An antibody Fv against an Rrf2 family transcriptional regulator

The surface we are looking at runs from the end of a helix, around a turn, and onto a neighbouring helix, with nonpolar side chains lying among charged ones. It belongs to an Rrf2 family transcriptional regulator from a Poribacteria bacterium, and our binder is an antibody Fv. All structures and binding changes here are computed predictions, unconfirmed by measurement.

The target, possibly a single domain: MGGTQMHLSAKLKYALCAMLELGLQHRNQFISVTTLSEKRSIPGPFLEKLLLELKRAGLTVSRRGPDGGYSLALPPDEIRIGDIFTAVDGPVNFSEGFELQESSEICGFFAELEQEVRDVLNTKTLHELCCHARKIKRLPQPTHSHPFSI

The starting Fv: VH: QVQLQESGPGLVKPSETLSLTCTVSGYFMGPGFSYGWIRQPPGKGLEWIGSIRRNGSTSYNPSLKTRVTISVDTSKNQFSLKLSSVTAADTAVYYCARLFEYYSGGGYYFDDENNIWGQGTMVTVSS VL: QSALTQPPSASGSPGQSVTISCTGTSSDVGDLNSVSWYQQHPGKAPKLMIYEVDRRASGVPDRFSGSKSGNTASLTVSGLQAEDEADYYCSSSLGDGRLVFGGGTKLTVL

In silico complex, binder last:
């Protein structure tokens, strides 16, 4: 059984922030690690490692060169929030950190509960997070965005 | 480390259905990848059969489209190939692969780590 | 089926450069198509060498380079070494979810 805390890890919080920023950009616009680090107040070396993990998971793509950086691998409405969790922290696991065997009844019950949480996370998309962020900021559109077309 | 492994019968009778499964290990099937089947007849070149994304979206080689079905089971981390009405011309080494996402509409996709192939399995079509 | 034309063979001596061409129609190897190159040693699965026309895959020596002009993509292997002897395949993404391979080129190191 893991600890009593039900918190988003710092890594996952930064991953969500990074993915949100990428989701708010134009489809074909790459954002540099430096720019993303500054916009979301994420330490640069940590962000570099994090973006590589997201790329390994098939959530981001990268481009080298002066106009390079990172962008989303697919439309925000095709990226589930659960995909981001899995990419950086692994599957949701209420019993993480527990080193002793549990009774089969307790383990089975929490395995079912973990699956229900994963199912809920997988019903939410990055698009919904982007929409939520736009509502909260109530900002004028800084530039005209193309619809995500793939 | 992500690995792909083909499995299925090595011998199939003419007119029957060739059926193969690719098991992805070491990581989850990511939503941005394309999972494909490629074959190579003995002494011949590579032929792309088709691909599938985790969401079930497929693309098929037009020359094989009427005989090919590719499916995915994300809970088992697997995708499969069914090729119906086989003949001796379908004898080949069959590879599964996790391929990079390609780009259309004026941009491109970079991912050198997404191109991962299985070791291949020989399927012979013979009476 | 292959819509991409490669020479069936190519050869060079150690230290030389060899270029393998891959030619198709404008719909197969045009401005919008992403071209890749694979190396295949006997009995092994193909290994990605070049993607997106001119980008080297991780761990690929810089003596491998790719380019595209018109409807022809090219793989250049400079400083030829014995281990470069293999079959080489180009592939192209057609922008509608389809992928095509060239017929392959057997590179011999003399």

Numbering is sequential along each chain. H: and L: mark the antibody's heavy and light chains, and residues without a prefix are the target's.

At the outset, CDR-H1 makes most of the contact. H:Tyr27 lies against Arg56 and Ala57, H:Phe28 against Thr86, H:Pro31 against Leu59, Leu74 and Asp83, and H:Phe33 against Ala57 and Gly58. H:Gly32 hydrogen-bonds to Gly58, backbone to backbone. In CDR-H2, H:Arg54 forms a salt bridge with Asp83. This design is the current lead, and each mutant is built on, and compared with, the lead of the moment.

We begin in CDR-H3 with H:Y108H + H:D111M + H:N114R. The tyrosine has no steady contact, the aspartate grazes Lys55, and the asparagine grazes Lys55 and Arg56. The mutant ranks far worse, with no reliable placement on the target. Removing an acid and adding a base beside these positive residues may be the trouble.

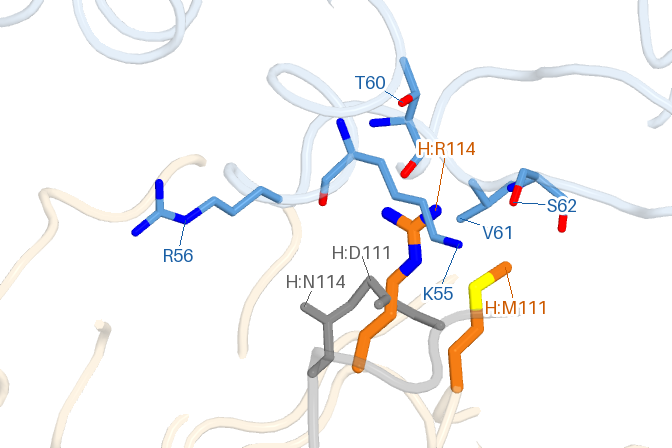
H:D111M and H:N114R near Lys55 and Arg56, overlaid on the earlier pose, with old side chains gray, new ones orange and target residues blue. These views use one predicted model apiece and draw its polar contacts as dashes; the text follows the consensus of the predictions, so the two can differ.

In H:F28Y + H:Y108W + H:F110L, only the first position touches the target, at Thr86. Predicted affinity is about the same, so the lead stays. H:Tyr28 still meets Thr86 and the other two remain unengaged, which probably explains the indifference.

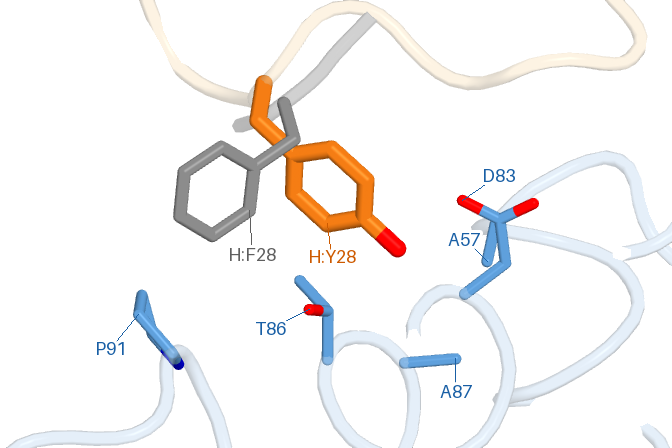
H:F28Y beside Thr86, Ala87 and Pro91.

H:F28G + H:F33I + H:Y109R replaces the rings on Thr86 and on Ala57 and Gly58, along with a free CDR-H3 tyrosine. This is predicted to weaken binding greatly, and no dependable complex emerges. Losing the CDR-H1 rings is a plausible cause, though the mutations cannot be separated.

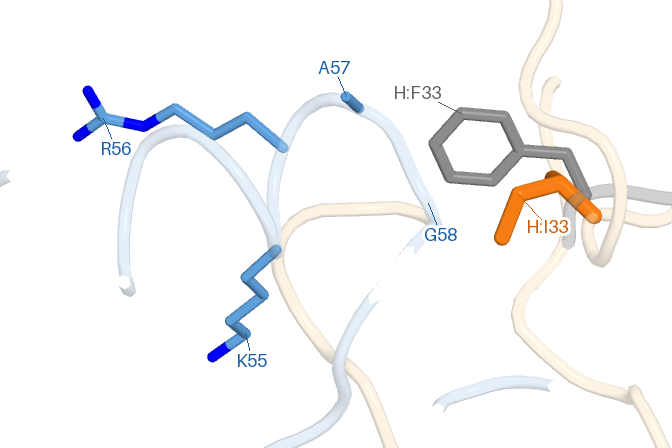
H:F33I beside Arg56, Ala57 and Gly58.

Now take H:F100R + H:E101L + H:S104D, at CDR-H3 positions with no steady contact. Predicted affinity is much higher, and this becomes the current lead. H:Arg100 hydrogen-bonds to the backbone of Lys55 and Thr60, H:Leu101 brushes Ala73 and Leu74, and the H:Asp104 backbone bonds to Asn28. The pose shifts: H:Gly32 loses its hydrogen bond, but H:Arg53 pairs with Glu78 and H:Tyr103 reaches Ala73 and Pro75. Bringing CDR-H3 onto the target likely accounts for the gain.

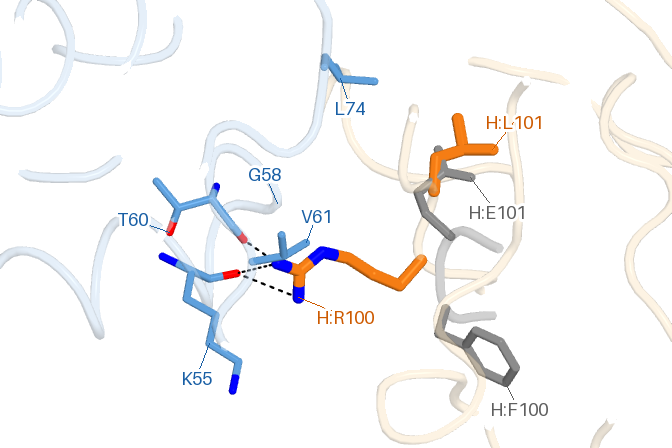
H:F100R and H:E101L with Lys55, Thr60 and Leu74.

H:R100M alone replaces that arginine, which also rests on Lys55 and Gly58. It is predicted to improve binding and is carried forward. Methionine settles against Gly58, Val61 and Ala73. In another shift, H:Gly32 regains its bond and H:Asp111 pairs with Lys55, while H:Tyr103 leaves Ala73 and Pro75. A flexible, neutral chain seems to suit this largely nonpolar spot better than a positive charge next to Lys55.

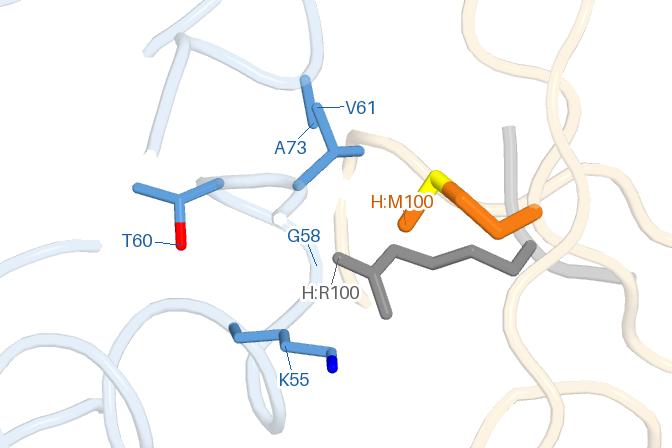
H:R100M with Gly58, Val61 and Ala73.

H:Y27N + H:F33L + H:Y102W changes the rings on Arg56 and Ala57, on Ala57 and Gly58, and, in CDR-H3, on Arg27, Phe30 and Val61. It ranks far worse. H:Asn27 falls out of contact, H:Leu33 keeps its neighbours, and H:Trp102 lands on Leu74 as the pose moves. Weaker anchoring by CDR-H1 may be responsible.

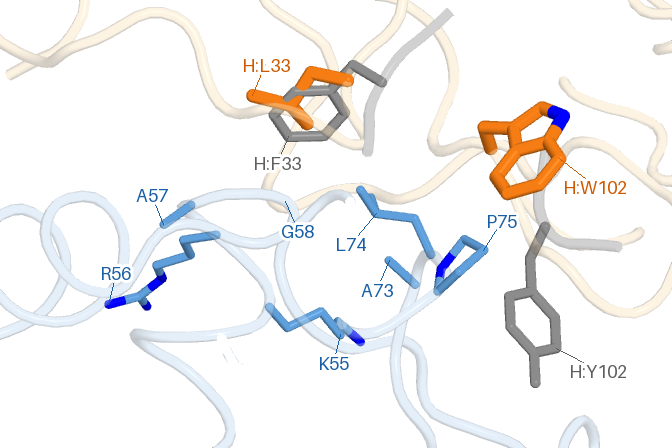
H:Y102W and H:F33L with Ala57, Gly58 and Leu74.

H:P31I swaps the proline nestled among Leu59, Leu74 and Asp83. Predicted affinity is much lower. Isoleucine keeps those contacts and adds Ile79, but the salt bridge from H:Arg54 to Asp83 disappears. Proline's compact, rigid ring probably matters more here than extra hydrophobic surface.

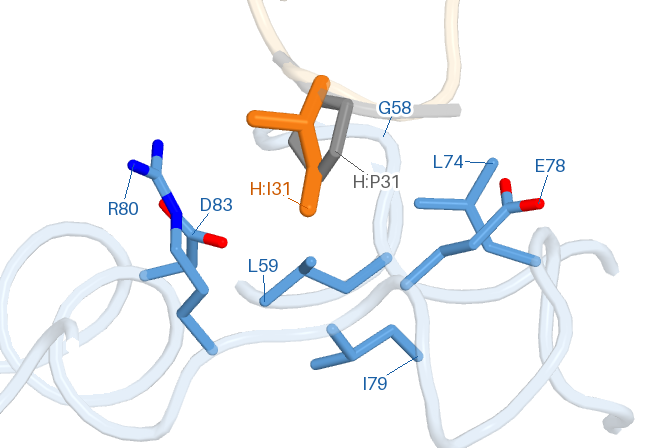
H:P31I among Leu59, Leu74, Ile79 and Asp83.

Next is H:Y102W + H:D111L + H:E113D. The tyrosine lies on Arg27, Phe30 and Val61, the aspartate pairs with Lys55, and the glutamate has no steady partner. This is predicted to strengthen binding, giving us a new lead. H:Trp102 now covers Phe30 and Val61 and hydrogen-bonds to Ser71, H:Leu111 joins it on Val61, and H:Asp113 bridges Lys55 and Arg64. H:Tyr103 also returns to Ala73 and Pro75. Apparently the set shields Val61 while still giving Lys55 an acidic partner. Notice that the same tryptophan sat elsewhere when its companions differed.

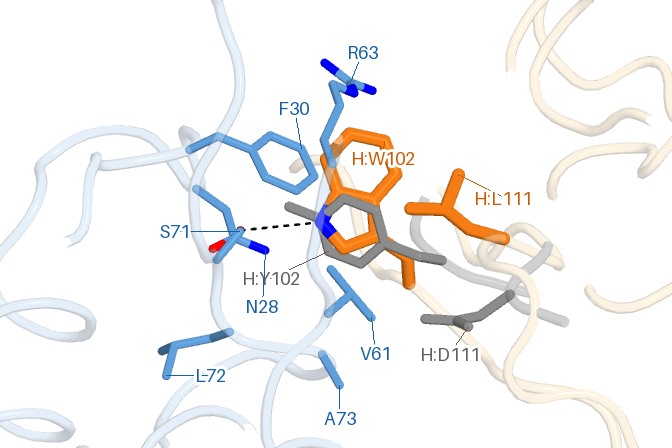
H:Y102W and H:D111L with Phe30, Val61 and Ser71.

H:Y27D + H:D112S + H:N114W alters the tyrosine on Arg56 and Ala57, an unengaged aspartate, and an asparagine now against Lys55. The mutant ranks worse. H:Trp114 spreads over Leu52, Lys55 and Arg56, but H:Asp27 only skims Arg56 and H:Ser112 stays free. The added contact may not repay the loss of the tyrosine ring.

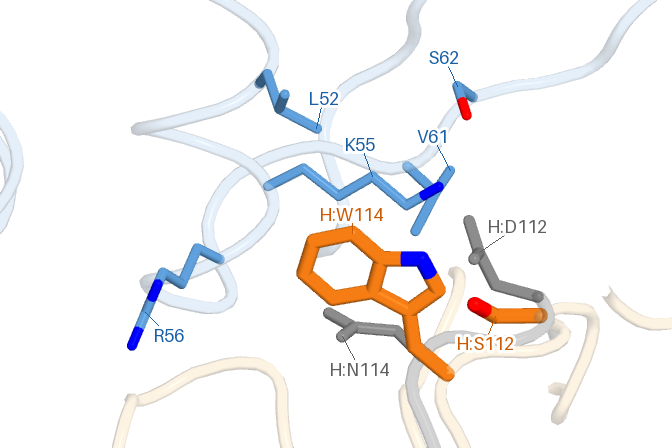
H:N114W and H:D112S near Leu52, Lys55 and Arg56.

H:G32S adds a small side chain where the backbone bonds to Gly58. It is predicted to impair binding. Serine bonds to the Gly58 backbone and touches Leu74, but H:Met100 loses Val61 and H:Tyr108 loses Leu74. Even this much bulk seems to displace CDR-H3.

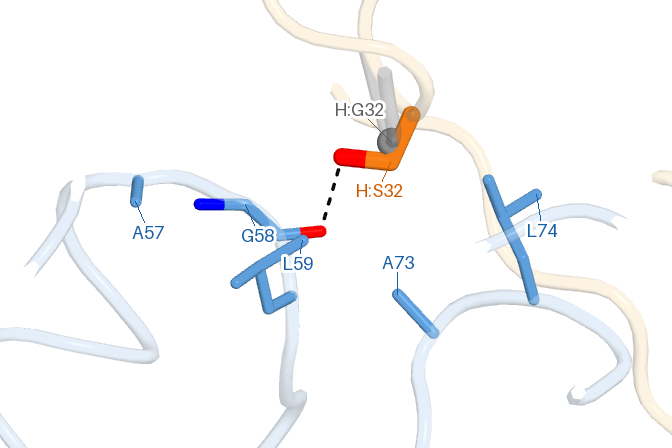
H:G32S beside Gly58 and Leu74.

H:P31S + H:M100Y + H:Y108R replaces the proline on Leu59, Leu74 and Asp83, the methionine on Gly58 and Val61, and a tyrosine that now lies along Leu74 and Pro75 and hydrogen-bonds to Glu78. It ranks far worse, with no trustworthy docking. All were contact residues, so any could be responsible.

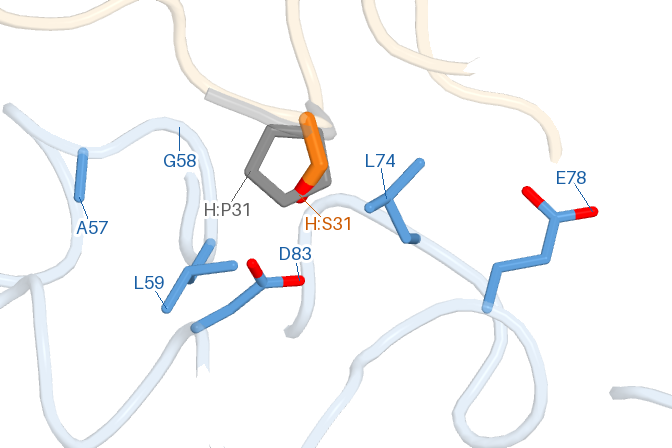
H:P31S with Leu59, Leu74 and Asp83.

With H:F33Y + H:Y108G + H:N114R, we change the ring on Arg56, Ala57 and Gly58, that same tyrosine, and the asparagine on Lys55. Predicted affinity drops sharply. H:Tyr33 and H:Arg114 gain hydrogen bonds to the target backbone, but H:Gly108 holds nothing, H:Pro31 leaves Leu74 and H:Trp102 loses its bond to Ser71. The new bonds probably cannot offset the loosened grip around Leu74.

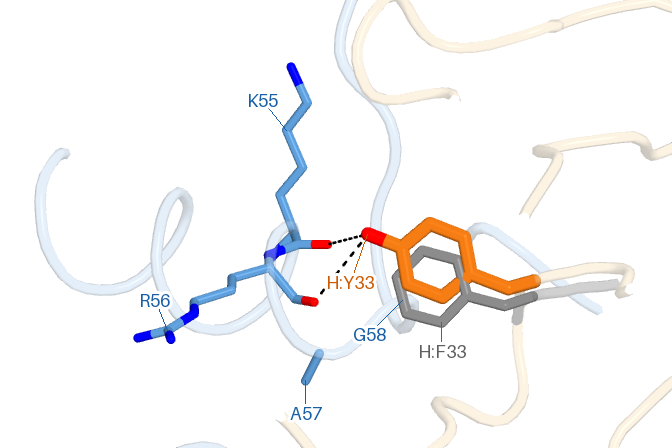
H:F33Y with Arg56, Ala57 and Gly58.

H:P31H + H:R54Y + H:Y103I involves the proline on Leu59, Leu74 and Asp83, the arginine paired with Asp83, and the tyrosine on Leu74 and Pro75, whose backbone bonds to Asn28 and Ala73. Binding is predicted to weaken greatly, and the placement becomes uncertain. Disturbing both partners of Asp83 may contribute.

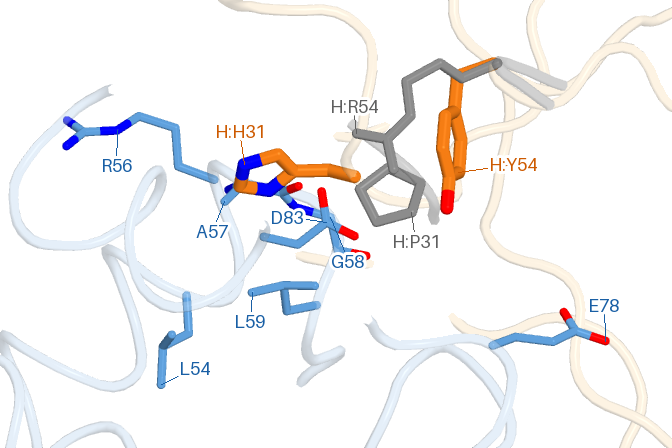
H:P31H and H:R54Y near Leu59, Glu78 and Asp83, overlaid on the earlier pose.

H:Y27W + H:Y108V + H:D113Y replaces the tyrosines on Arg56 and Ala57 and on Leu74, Pro75 and Glu78, plus the acid bridging Lys55 and Arg64. It ranks far worse. H:Trp27 keeps only Ala57, H:Val108 loses contact, and H:Tyr113 touches Lys55 and hydrogen-bonds to Arg64 without pairing charges. These losses likely add up.

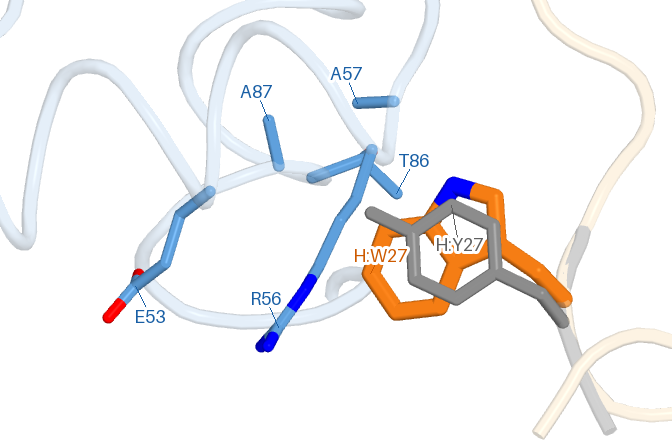
H:Y27W with Arg56 and Ala57.

H:L101F + H:D112E + L:A57M works at the margins: the leucine grazes Val61 and Ala73, the aspartate is free, and the CDR-L2 alanine brushes Arg64. Predicted affinity is lower. The new residues gain no contacts and H:Tyr108 slips off Leu74, but the contacts offer no clear explanation.

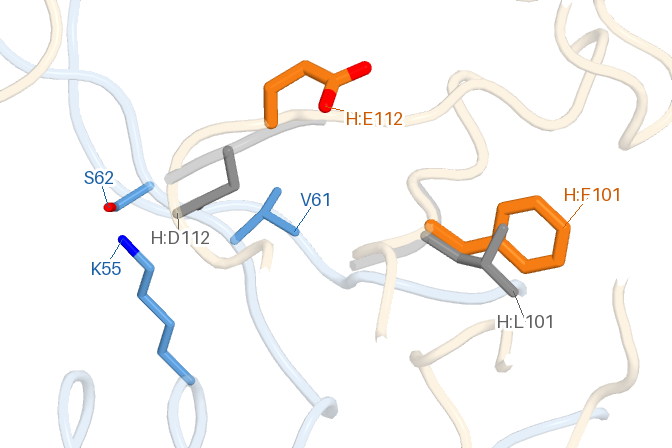
H:L101F and H:D112E near Lys55, Val61 and Ser62.

H:G32Q puts a longer side chain at the glycine bonded to Gly58. It is predicted to impair binding severely, leaving no credible bound arrangement. Together with serine, this suggests that the larger the side chain, the poorer the fit.

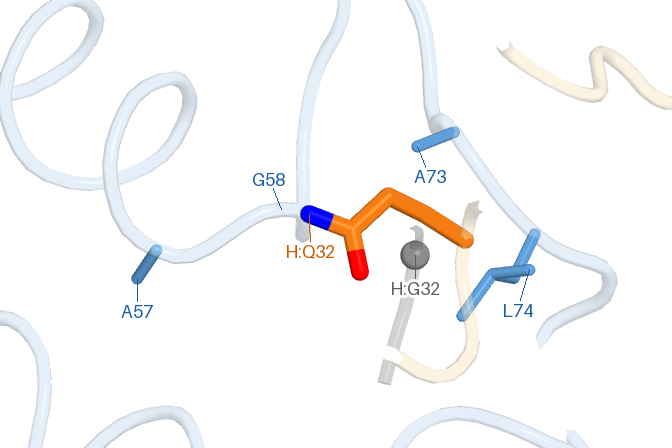
H:G32Q beside Gly58, Ala73 and Leu74.

The best design overall is therefore the lead carrying H:F100M + H:E101L + H:Y102W + H:S104D + H:D111L + H:E113D. It ranks far better than the start, and its interface is predicted with confidence.

Its sequence: VH: QVQLQESGPGLVKPSETLSLTCTVSGYFMGPGFSYGWIRQPPGKGLEWIGSIRRNGSTSYNPSLKTRVTISVDTSKNQFSLKLSSVTAADTAVYYCARLMLWYDGGGYYFLDDNNIWGQGTMVTVSS VL: QSALTQPPSASGSPGQSVTISCTGTSSDVGDLNSVSWYQQHPGKAPKLMIYEVDRRASGVPDRFSGSKSGNTASLTVSGLQAEDEADYYCSSSLGDGRLVFGGGTKLTVL

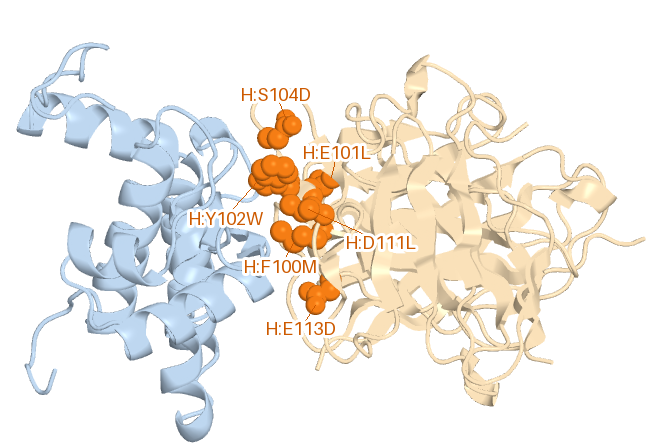
The final complex, target pale blue and binder pale orange, with side chains that differ from the start as orange spheres.

So what does this target want? The predictions favor a CDR-H1 that hugs the turn at Gly58, with H:Pro31 and H:Gly32 intact, the choices best supported by single mutations. They also favor aromatic rings at H:27, H:28 and H:33, though that evidence comes from combined changes.

In CDR-H3, they favor methionine over arginine at H:100, H:Trp102 and H:Leu111 around Val61, and H:Tyr103 and H:Tyr108 along Leu74 and Pro75. Matching charges complete the modelled interface: H:Asp113 faces Lys55 and Arg64, H:Arg53 faces Glu78, H:Arg54 faces Asp83, and L:Glu52 faces Arg63.

The predictions argue against a side chain at H:32, replacing the proline, shrinking the contacting rings, or placing positive charge near Lys55. Above all, they discourage new contacts that come at the expense of those already holding the loops in place.